Substitutions in a nanobody directed at a RelE/ParE family toxin

The surface covered by the binder lay toward the amino terminus of the target, a type II toxin-antitoxin system RelE/ParE family toxin from Actinomycetes, and was made up mainly of helices and adjoining loops. All structures and binding effects described here were predicted by evaluating modelled interfaces, and none was measured.

Target sequence: MELEPEVRDWLEQLPTERFATAAFYIDLLAEQGPLLSEPYTRQLDRKLRELRFHLDRQAVRVTYWIASGRRIVLLTVFVKTRRREDHAIERARRALAR

Starting nanobody (VHH) sequence: QVQLVESGGGLVQAGDSLTLSCAASGRTDIVRVMGWFRQHPGKEREFVASIYSIGGITYYADSVKGRFTISRDDVKNMVYLQMNSLKPEDTAVYYCAAALLLSSPRRPEGYAYWGQGTQVTVSS

Folding the sequences together gives this model.
């Protein structure tokens, strides 16, 4: 398992409990490799995949790819928001109330 | 955010014993694996031994199995490498390393933090 600096820096700043949660899912990916599937992982592009989990209420995404020799490389990390989906649902509700 | 300092290197004779120490400081709560690597002149770093923070599981390179023992002191945040029956081919710079993840304890690419190294020289 290899980490790009973005992912390493993000892990280093996590409080102890949140680090333990993130490490659990990353270790699960390391153990299962390509066999780890939805809902824990998703194919994004040709070789690009994402690992999916929550830290408390935050939907965390870690992008990765599997290099030769079954080496897993963690590339980026971000928090997914529901903002766009919530706005669409709210707009539909207002339309129905008319 | 993790600093590692090795000590205990030196010049010894074949058949002697030597103990290397590695002091860890900083965010030691995020360290999942501690390991020792060594680098012979003109060669790549090679795995020597590793120990997991939880459960204390150890791994050894075949070349040192039975002669070297890795151990840890969680209270002092120390990791030790006891080297017995030293041979001239054990001559190298020894590095302490720490990893954030449990995968691939034998590969240097899995370790995020490294010490400066300590020289061990075994004369015949």
């Amino acid at each position: 398992m290899e980490l790009e600096p973005e992912v390493r820096d993000w892990l280093e700043q996590l409080p102890t409990e949140r680090f333990a949660t993130a490490a659990f899912y990353i270790d699960l990916l390391a153990e299962q490799g390509p066999l780890l599937s939805e809902p824990y992982t998703r194919q994004l592009d040709r070789k690009l995949r994402e690992l999916r989990f929550h830290l408390d209420r935050q939907a965390v995404r870690v992008t990765y790819w599997i290099a030769s020799g079954r080496r897993i490389v963690l590339l980026t990390v971000f928090v997914k928001t529901r903002r766009r989906e919530d706005h669409a649902i709210e707009r539909a509700r207002r339309a129905l109330a008319r | 955010q993790v600093q590692l300092v090795e000590s205990g290197g030196g010049l010894v004779q074949a058949g002697d014993s030597l103990t290397l120490s590695c002091a860890a400081s900083g965010r030691t709560d995020i360290v999942r694996v501690m390991g020792w690597f060594r680098q012979h002149p003109g060669k790549e770093r090679e795995f020597v031994a590793s120990i997991y923070s939880i459960g204390g599981i150890t791994y050894y390179a075949d070349s040192v199995k039975g002669r070297f023992t890795i151990s840890r002191d969680d209270v002092k945040n120390m990791v030790y490498l006891q080297m017995n029956s030293l041979k001239p081919e054990d001559t190298a710079v020894y590095y302490c390393a720490a990893a954030l993840l449990l995968s691939s304890p034998r590969r240097p690419e899995g370790y995020a933090y490294w010490g400066q190294g300590t020289q061990v020289t075994v004369s015949s």

Residues were numbered sequentially along each chain, without an antibody numbering scheme. Each variant was built on, and compared with, the best design up to that point, termed the incumbent. The first incumbent was the starting nanobody, which could not be placed reliably on the target, so its residues had no assignable contacts.

The first variant combined S103T and G110R in the binder's CDR3. Upon these substitutions, the complex was predicted to form about as readily as before. Thr103 grazed target Met1 and Ala30, and Arg110 formed a salt bridge with target Glu2. This complementary charge pair brought no evident gain, and neither substitution was kept.

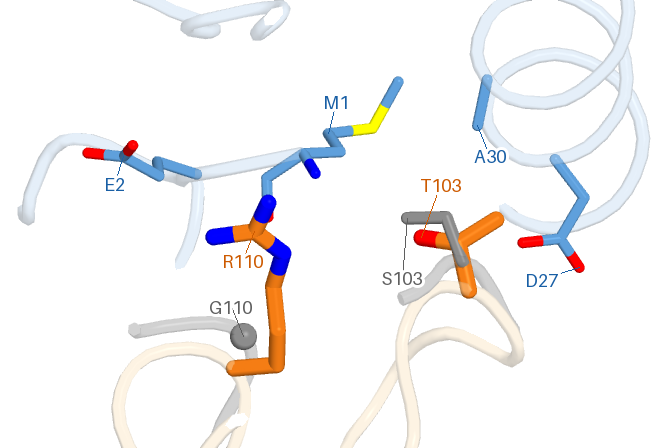
S103T and G110R are shown with target Met1, Glu2, Asp27 and Ala30, with old side chains in gray, new ones in orange and target residues in blue. Here and below, any dashes link polar atoms that lie close in one sampled model; only those that persist from model to model count as bonds in the text.

R107Y exchanged a positive CDR3 side chain for an aromatic one. In silico, the variant's affinity was on par with the incumbent's. Tyr107 made no persistent contact with the target, which probably explained the indifference.

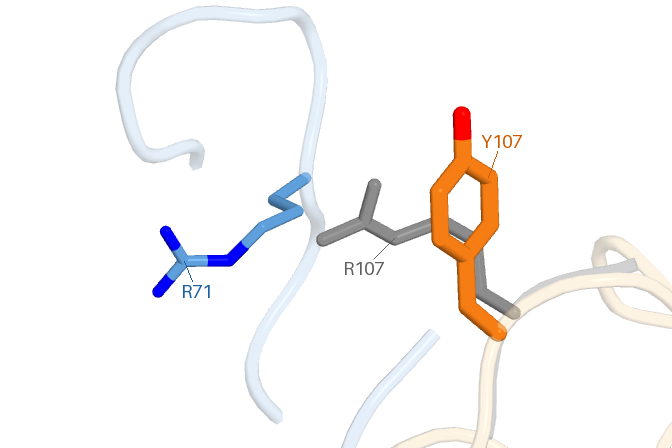
R107Y is shown with target Arg71.

S103L put a larger, nonpolar side chain in place of the CDR3 serine. It was predicted to disfavor binding. The binding mode remained unresolved, so no contact could account for the decline.

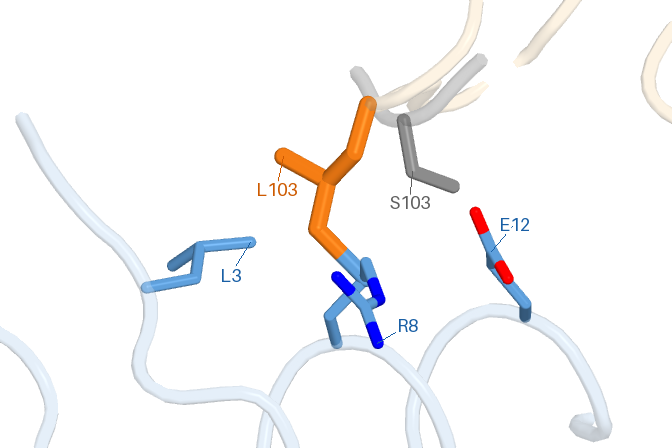
S103L is shown with target Leu3, Arg8 and Glu12, with the old binder laid onto the new pose.

R107K changed the shape of binder residue 107 while preserving its charge. Predicted binding held, and the placement stayed uncertain. Together with the tyrosine result, this suggested that the starting design depended little on this side chain.

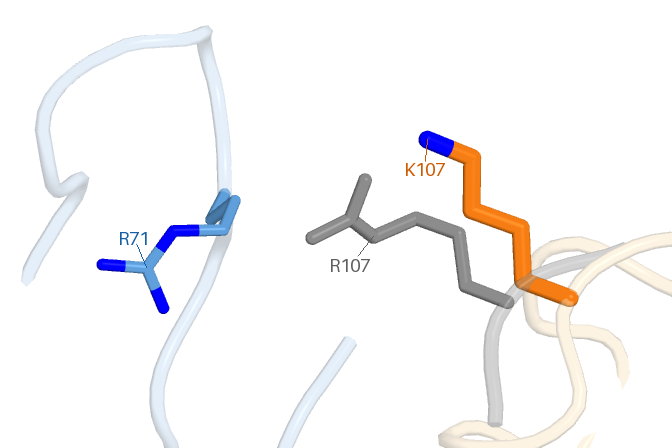
R107K is shown with target Arg71.

R32Y in CDR1 and S103W in CDR3 introduced two aromatic rings. The variant showed reduced binding in the model, again without a dependable pose. Bulk at position 103 may have been unwelcome, as with leucine, but loss of the arginine could also have contributed.

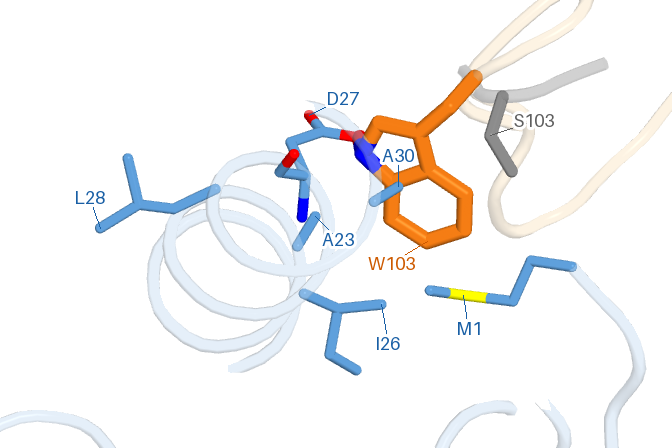
S103W is shown with target Met1, Ala23, Ile26, Asp27, Leu28 and Ala30.

L101F replaced a CDR3 leucine with an aromatic residue. Upon this substitution, the complex was predicted to form more readily, and the variant became the incumbent. The binder now adopted a defined pose, with Phe101 against target Met1, Leu3, Leu11, Phe19, Ala23 and Ile26. The broad ring probably covered this hydrophobic patch more fully than leucine could.

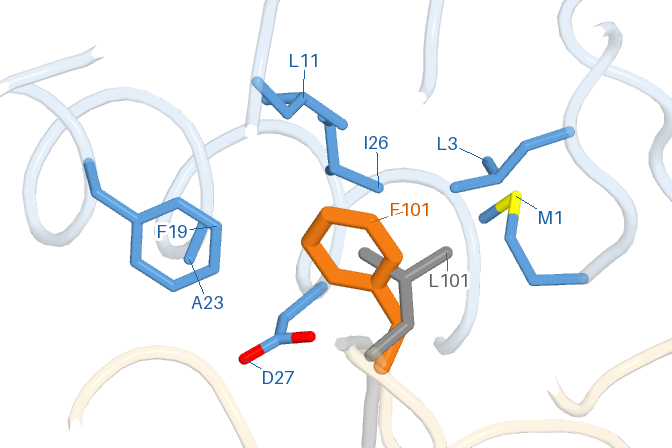
L101F is shown with target Met1, Leu3, Leu11, Phe19, Ala23, Ile26 and Asp27.

I30E and L100P altered two nonpolar binder residues. Ile30 in CDR1 had rested on target Glu12 and Phe19, and Leu100 in CDR3 on target Leu3, Leu11 and Phe19. In silico, affinity declined sharply, and the pose became indeterminate. A carboxylate beside target Glu12 could have been repelled, and proline could have distorted the loop, but the two effects were not separable.

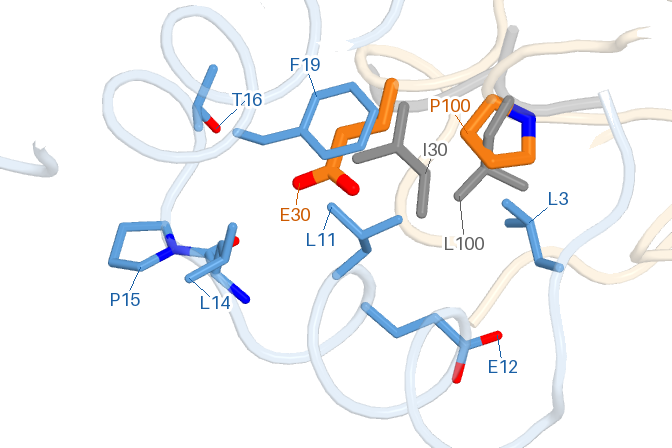
I30E and L100P are shown on the earlier design's pose, with target residues including Leu3, Leu11, Glu12 and Phe19.

I30R was paired with F101G, changing the isoleucine next to target Glu12 and Phe19 and the ring on the hydrophobic patch. The pair was predicted to disfavor binding strongly, and no reliable placement remained. Removing two nonpolar contacts at once was a plausible cause, although neither could be blamed individually.

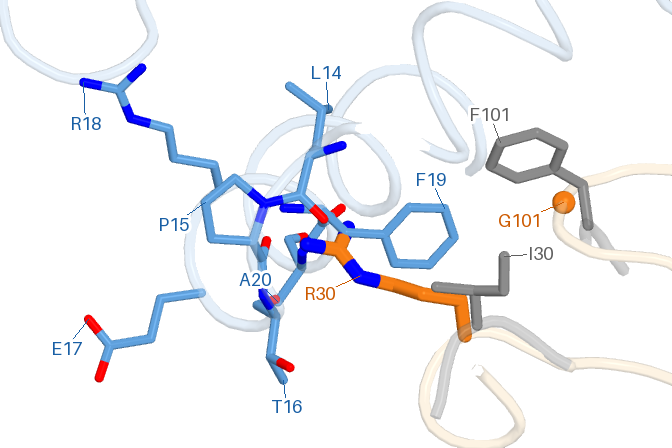
I30R and F101G are shown on the earlier design's pose, with target residues including Leu14, Thr16, Phe19 and Ala20.

L102F and P105T changed two CDR3 residues that had lacked stable target contacts. Predicted binding improved, and both were carried forward. The backbone of Phe102 hydrogen-bonded to target Asp27, as did the backbone and side chain of binder Ser103, while Thr105 stayed free of the target. In exchange, binder Arg32 lost its salt bridge to Asp27, Leu100 its contact with target Leu11, and Ser103 its bond to the target Met1 backbone. The loop had apparently settled around the carboxylate, though either substitution might have enabled this.

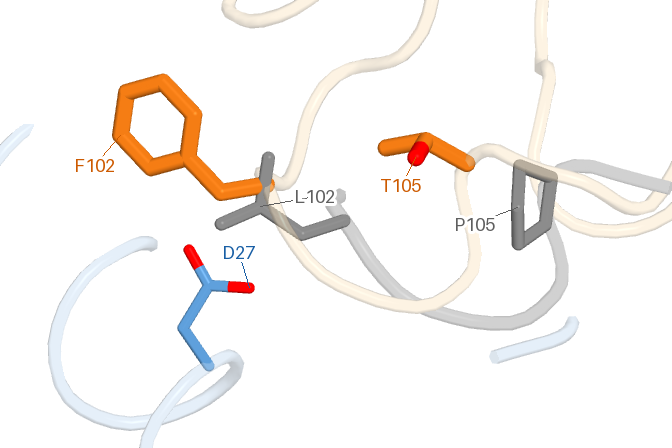
L102F and P105T are shown with target Asp27.

F101N and S103H replaced the binder ring lying on target Met1, Leu3, Leu11, Ala23 and Ile26 and the serine bonded to target Asp27. The variant showed reduced computed binding. It took a different pose, in which Asn101 had no lasting contact and His103 lay against target Ala20. The loss of both the nonpolar packing and the serine's hydrogen bonds probably lay behind the decline.

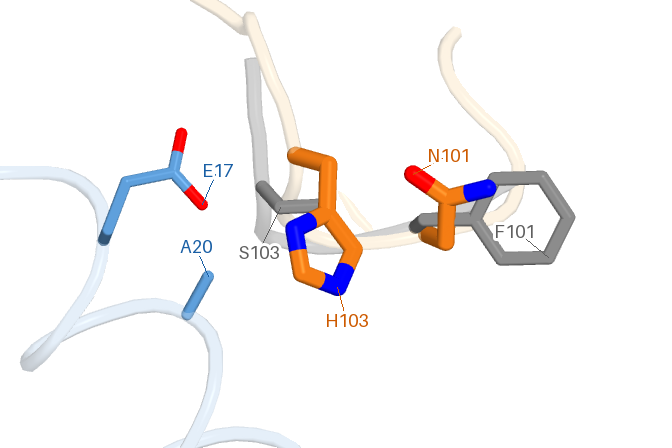
F101N and S103H are shown with target Glu17 and Ala20, with the old binder laid onto the new pose.

L100H and F102M affected the binder's packing on target Phe19 and its backbone bond to target Asp27, respectively. Upon these substitutions, the complex was predicted to form far less readily, and its geometry was no longer defined. Polar histidine may have suited the greasy surface poorly, or methionine may have failed to support the loop's shape.

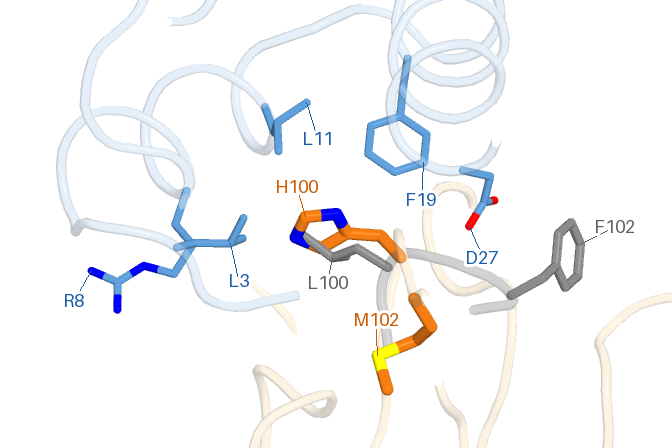
L100H and F102M are shown on the earlier design's pose, with target Leu3, Arg8, Leu11, Phe19 and Asp27.

D29N neutralized a CDR1 aspartate that had touched and hydrogen-bonded to target Thr16, while F102L restored leucine at a position bonded to target Asp27. In silico, affinity fell far below the incumbent's, with no trustworthy pose. An earlier incumbent had docked with Leu102, which cast some suspicion on D29N, but that substitution was not tested alone.

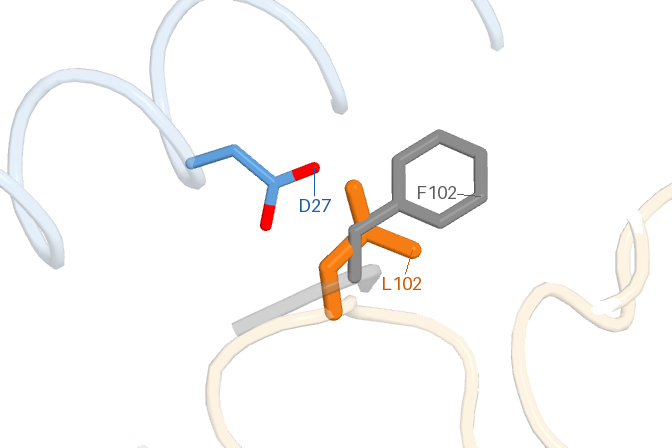
F102L is shown with target Asp27.

I30V removed one methyl group from the CDR1 residue lying against target Glu12 and Phe19. It was predicted to disfavor binding strongly. Val30 still reached Phe19 but no longer Glu12. So large a penalty for so small a change suggested that a close fit mattered here and that hydrophobicity alone was insufficient.

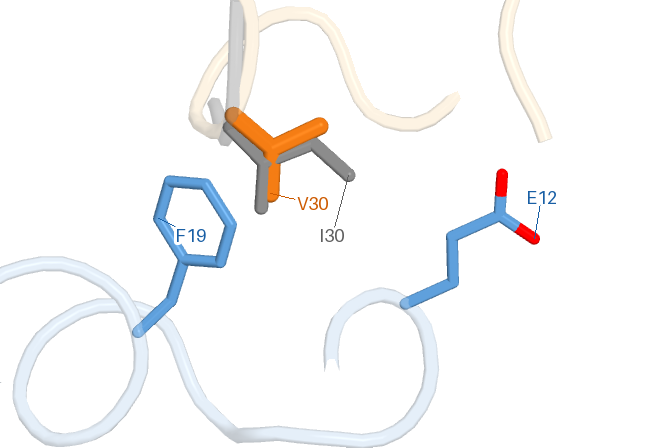
I30V is shown with target Glu12 and Phe19.

D29T and Y113R replaced the CDR1 aspartate bonded to target Thr16 and a CDR3 tyrosine that had packed against and hydrogen-bonded to target Glu12. Predicted binding worsened greatly, and the binder could not be positioned with confidence. Although arginine might in principle have paired with Glu12, two established polar contacts had been disturbed, and either could have mattered.

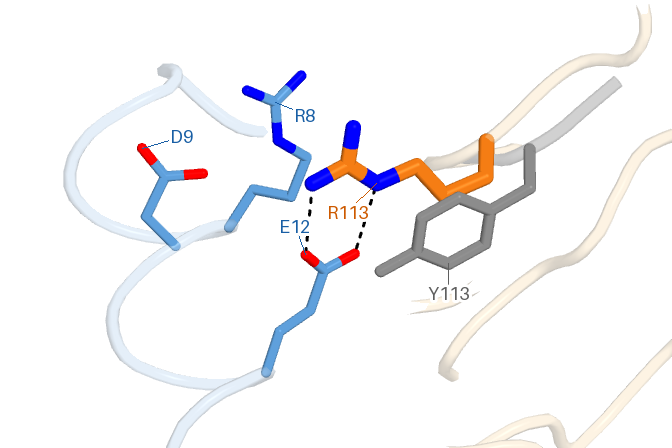
Y113R is shown with target Arg8, Asp9 and Glu12.

F101G stripped the binder's ring from the hydrophobic patch, and R106E reversed the charge of a CDR3 residue with no regular target contact. The variant showed essentially unchanged predicted binding and was not adopted. Neither new residue engaged the target steadily, and the pose shifted. Binder Phe102 and Ser103 lost their bonds to target Asp27, but Arg32 regained its salt bridge there and Leu100 packed on target Leu11 and Glu12. This rearrangement may have compensated, so Phe101 was not indispensable in every setting.

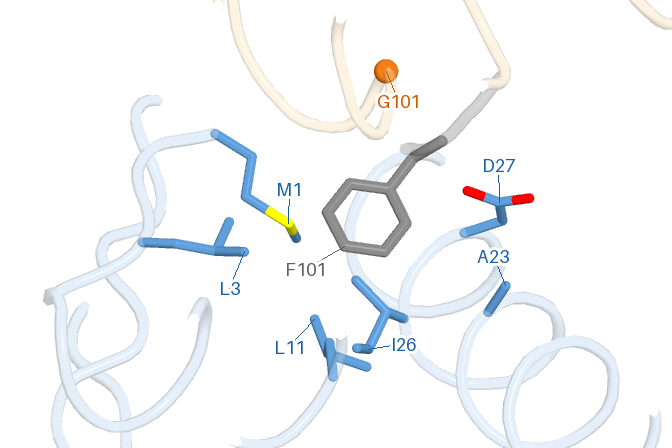
F101G is shown with target Met1, Leu3, Leu11, Ala23, Ile26 and Asp27.

L100F and A112Q enlarged two CDR3 residues, of which Leu100 had touched only target Phe19 and Ala112 had made no consistent contact. Upon these substitutions, the complex was predicted to form more readily, and the variant became the incumbent. Phe100 spanned target Leu3, Arg8, Leu11, Glu12 and Phe19, while Gln112 packed on Leu3 and hydrogen-bonded through its backbone to Arg8. Fuller coverage of this surface probably explained the gain, to which both may have contributed.

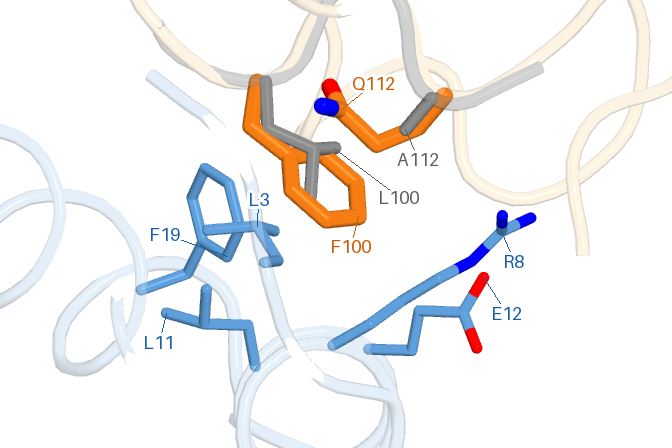
L100F and A112Q are shown with target Leu3, Arg8, Leu11, Glu12 and Phe19.

S104T and G110N changed two CDR3 residues that had only brushed target Met1. In silico, affinity was on par with the incumbent's, and neither substitution was retained. Asn110 hydrogen-bonded to the Met1 backbone, Thr104 made no sustained contact, and binder Ser103 gained packing on target Asp27. A bond to an exposed chain end may have been worth little.

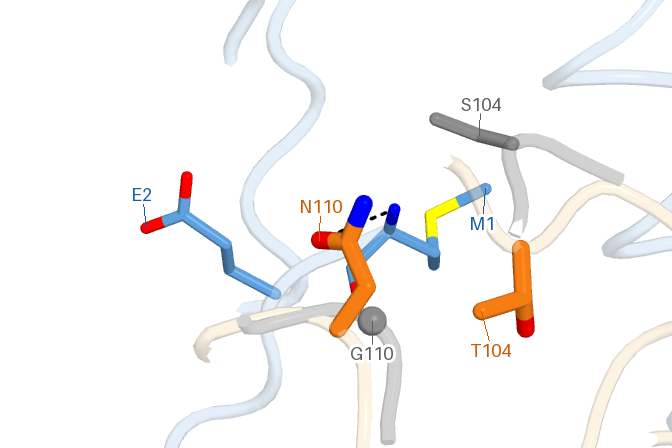
S104T and G110N are shown with target Met1 and Glu2.

The best design overall therefore carried L100F, L101F, L102F, P105T and A112Q. It was predicted to bind far better than the starting nanobody, with moderate confidence in the modelled interface.

Final sequence: QVQLVESGGGLVQAGDSLTLSCAASGRTDIVRVMGWFRQHPGKEREFVASIYSIGGITYYADSVKGRFTISRDDVKNMVYLQMNSLKPEDTAVYYCAAAFFFSSTRRPEGYQYWGQGTQVTVSS

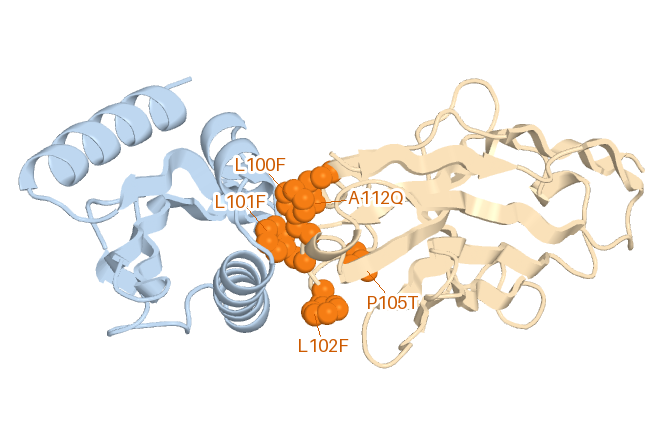
The whole final complex is shown with the target in pale blue, the binder in pale orange and side chains that differ from the start as orange spheres.

Taken together, the predictions favored aromatic side chains at binder positions 100 and 101, covering the target's hydrophobic patch around Leu3, Leu11, Phe19, Ala23 and Ile26. They also favored Phe102, introduced with Thr105, and a small Ser103, which together supplied hydrogen bonds to target Asp27. In CDR1, isoleucine was preferred at position 30, against target Glu12 and Phe19. The best design completed the rim with binder Asp29 on target Thr16, Arg27 on the backbone of target Glu12 and Leu14, Gln112 on target Leu3 and Arg8, and Tyr113 on target Glu12.

The predictions argued against shortening binder Ile30 and against bulk at position 103. Less certainly, because the changes came in pairs, they disfavored charge at position 30, proline or histidine at 100, and replacement of Asp29, Phe102 or Tyr113. Extra polar contacts from binder position 110 to the target's amino terminus offered no computed advantage.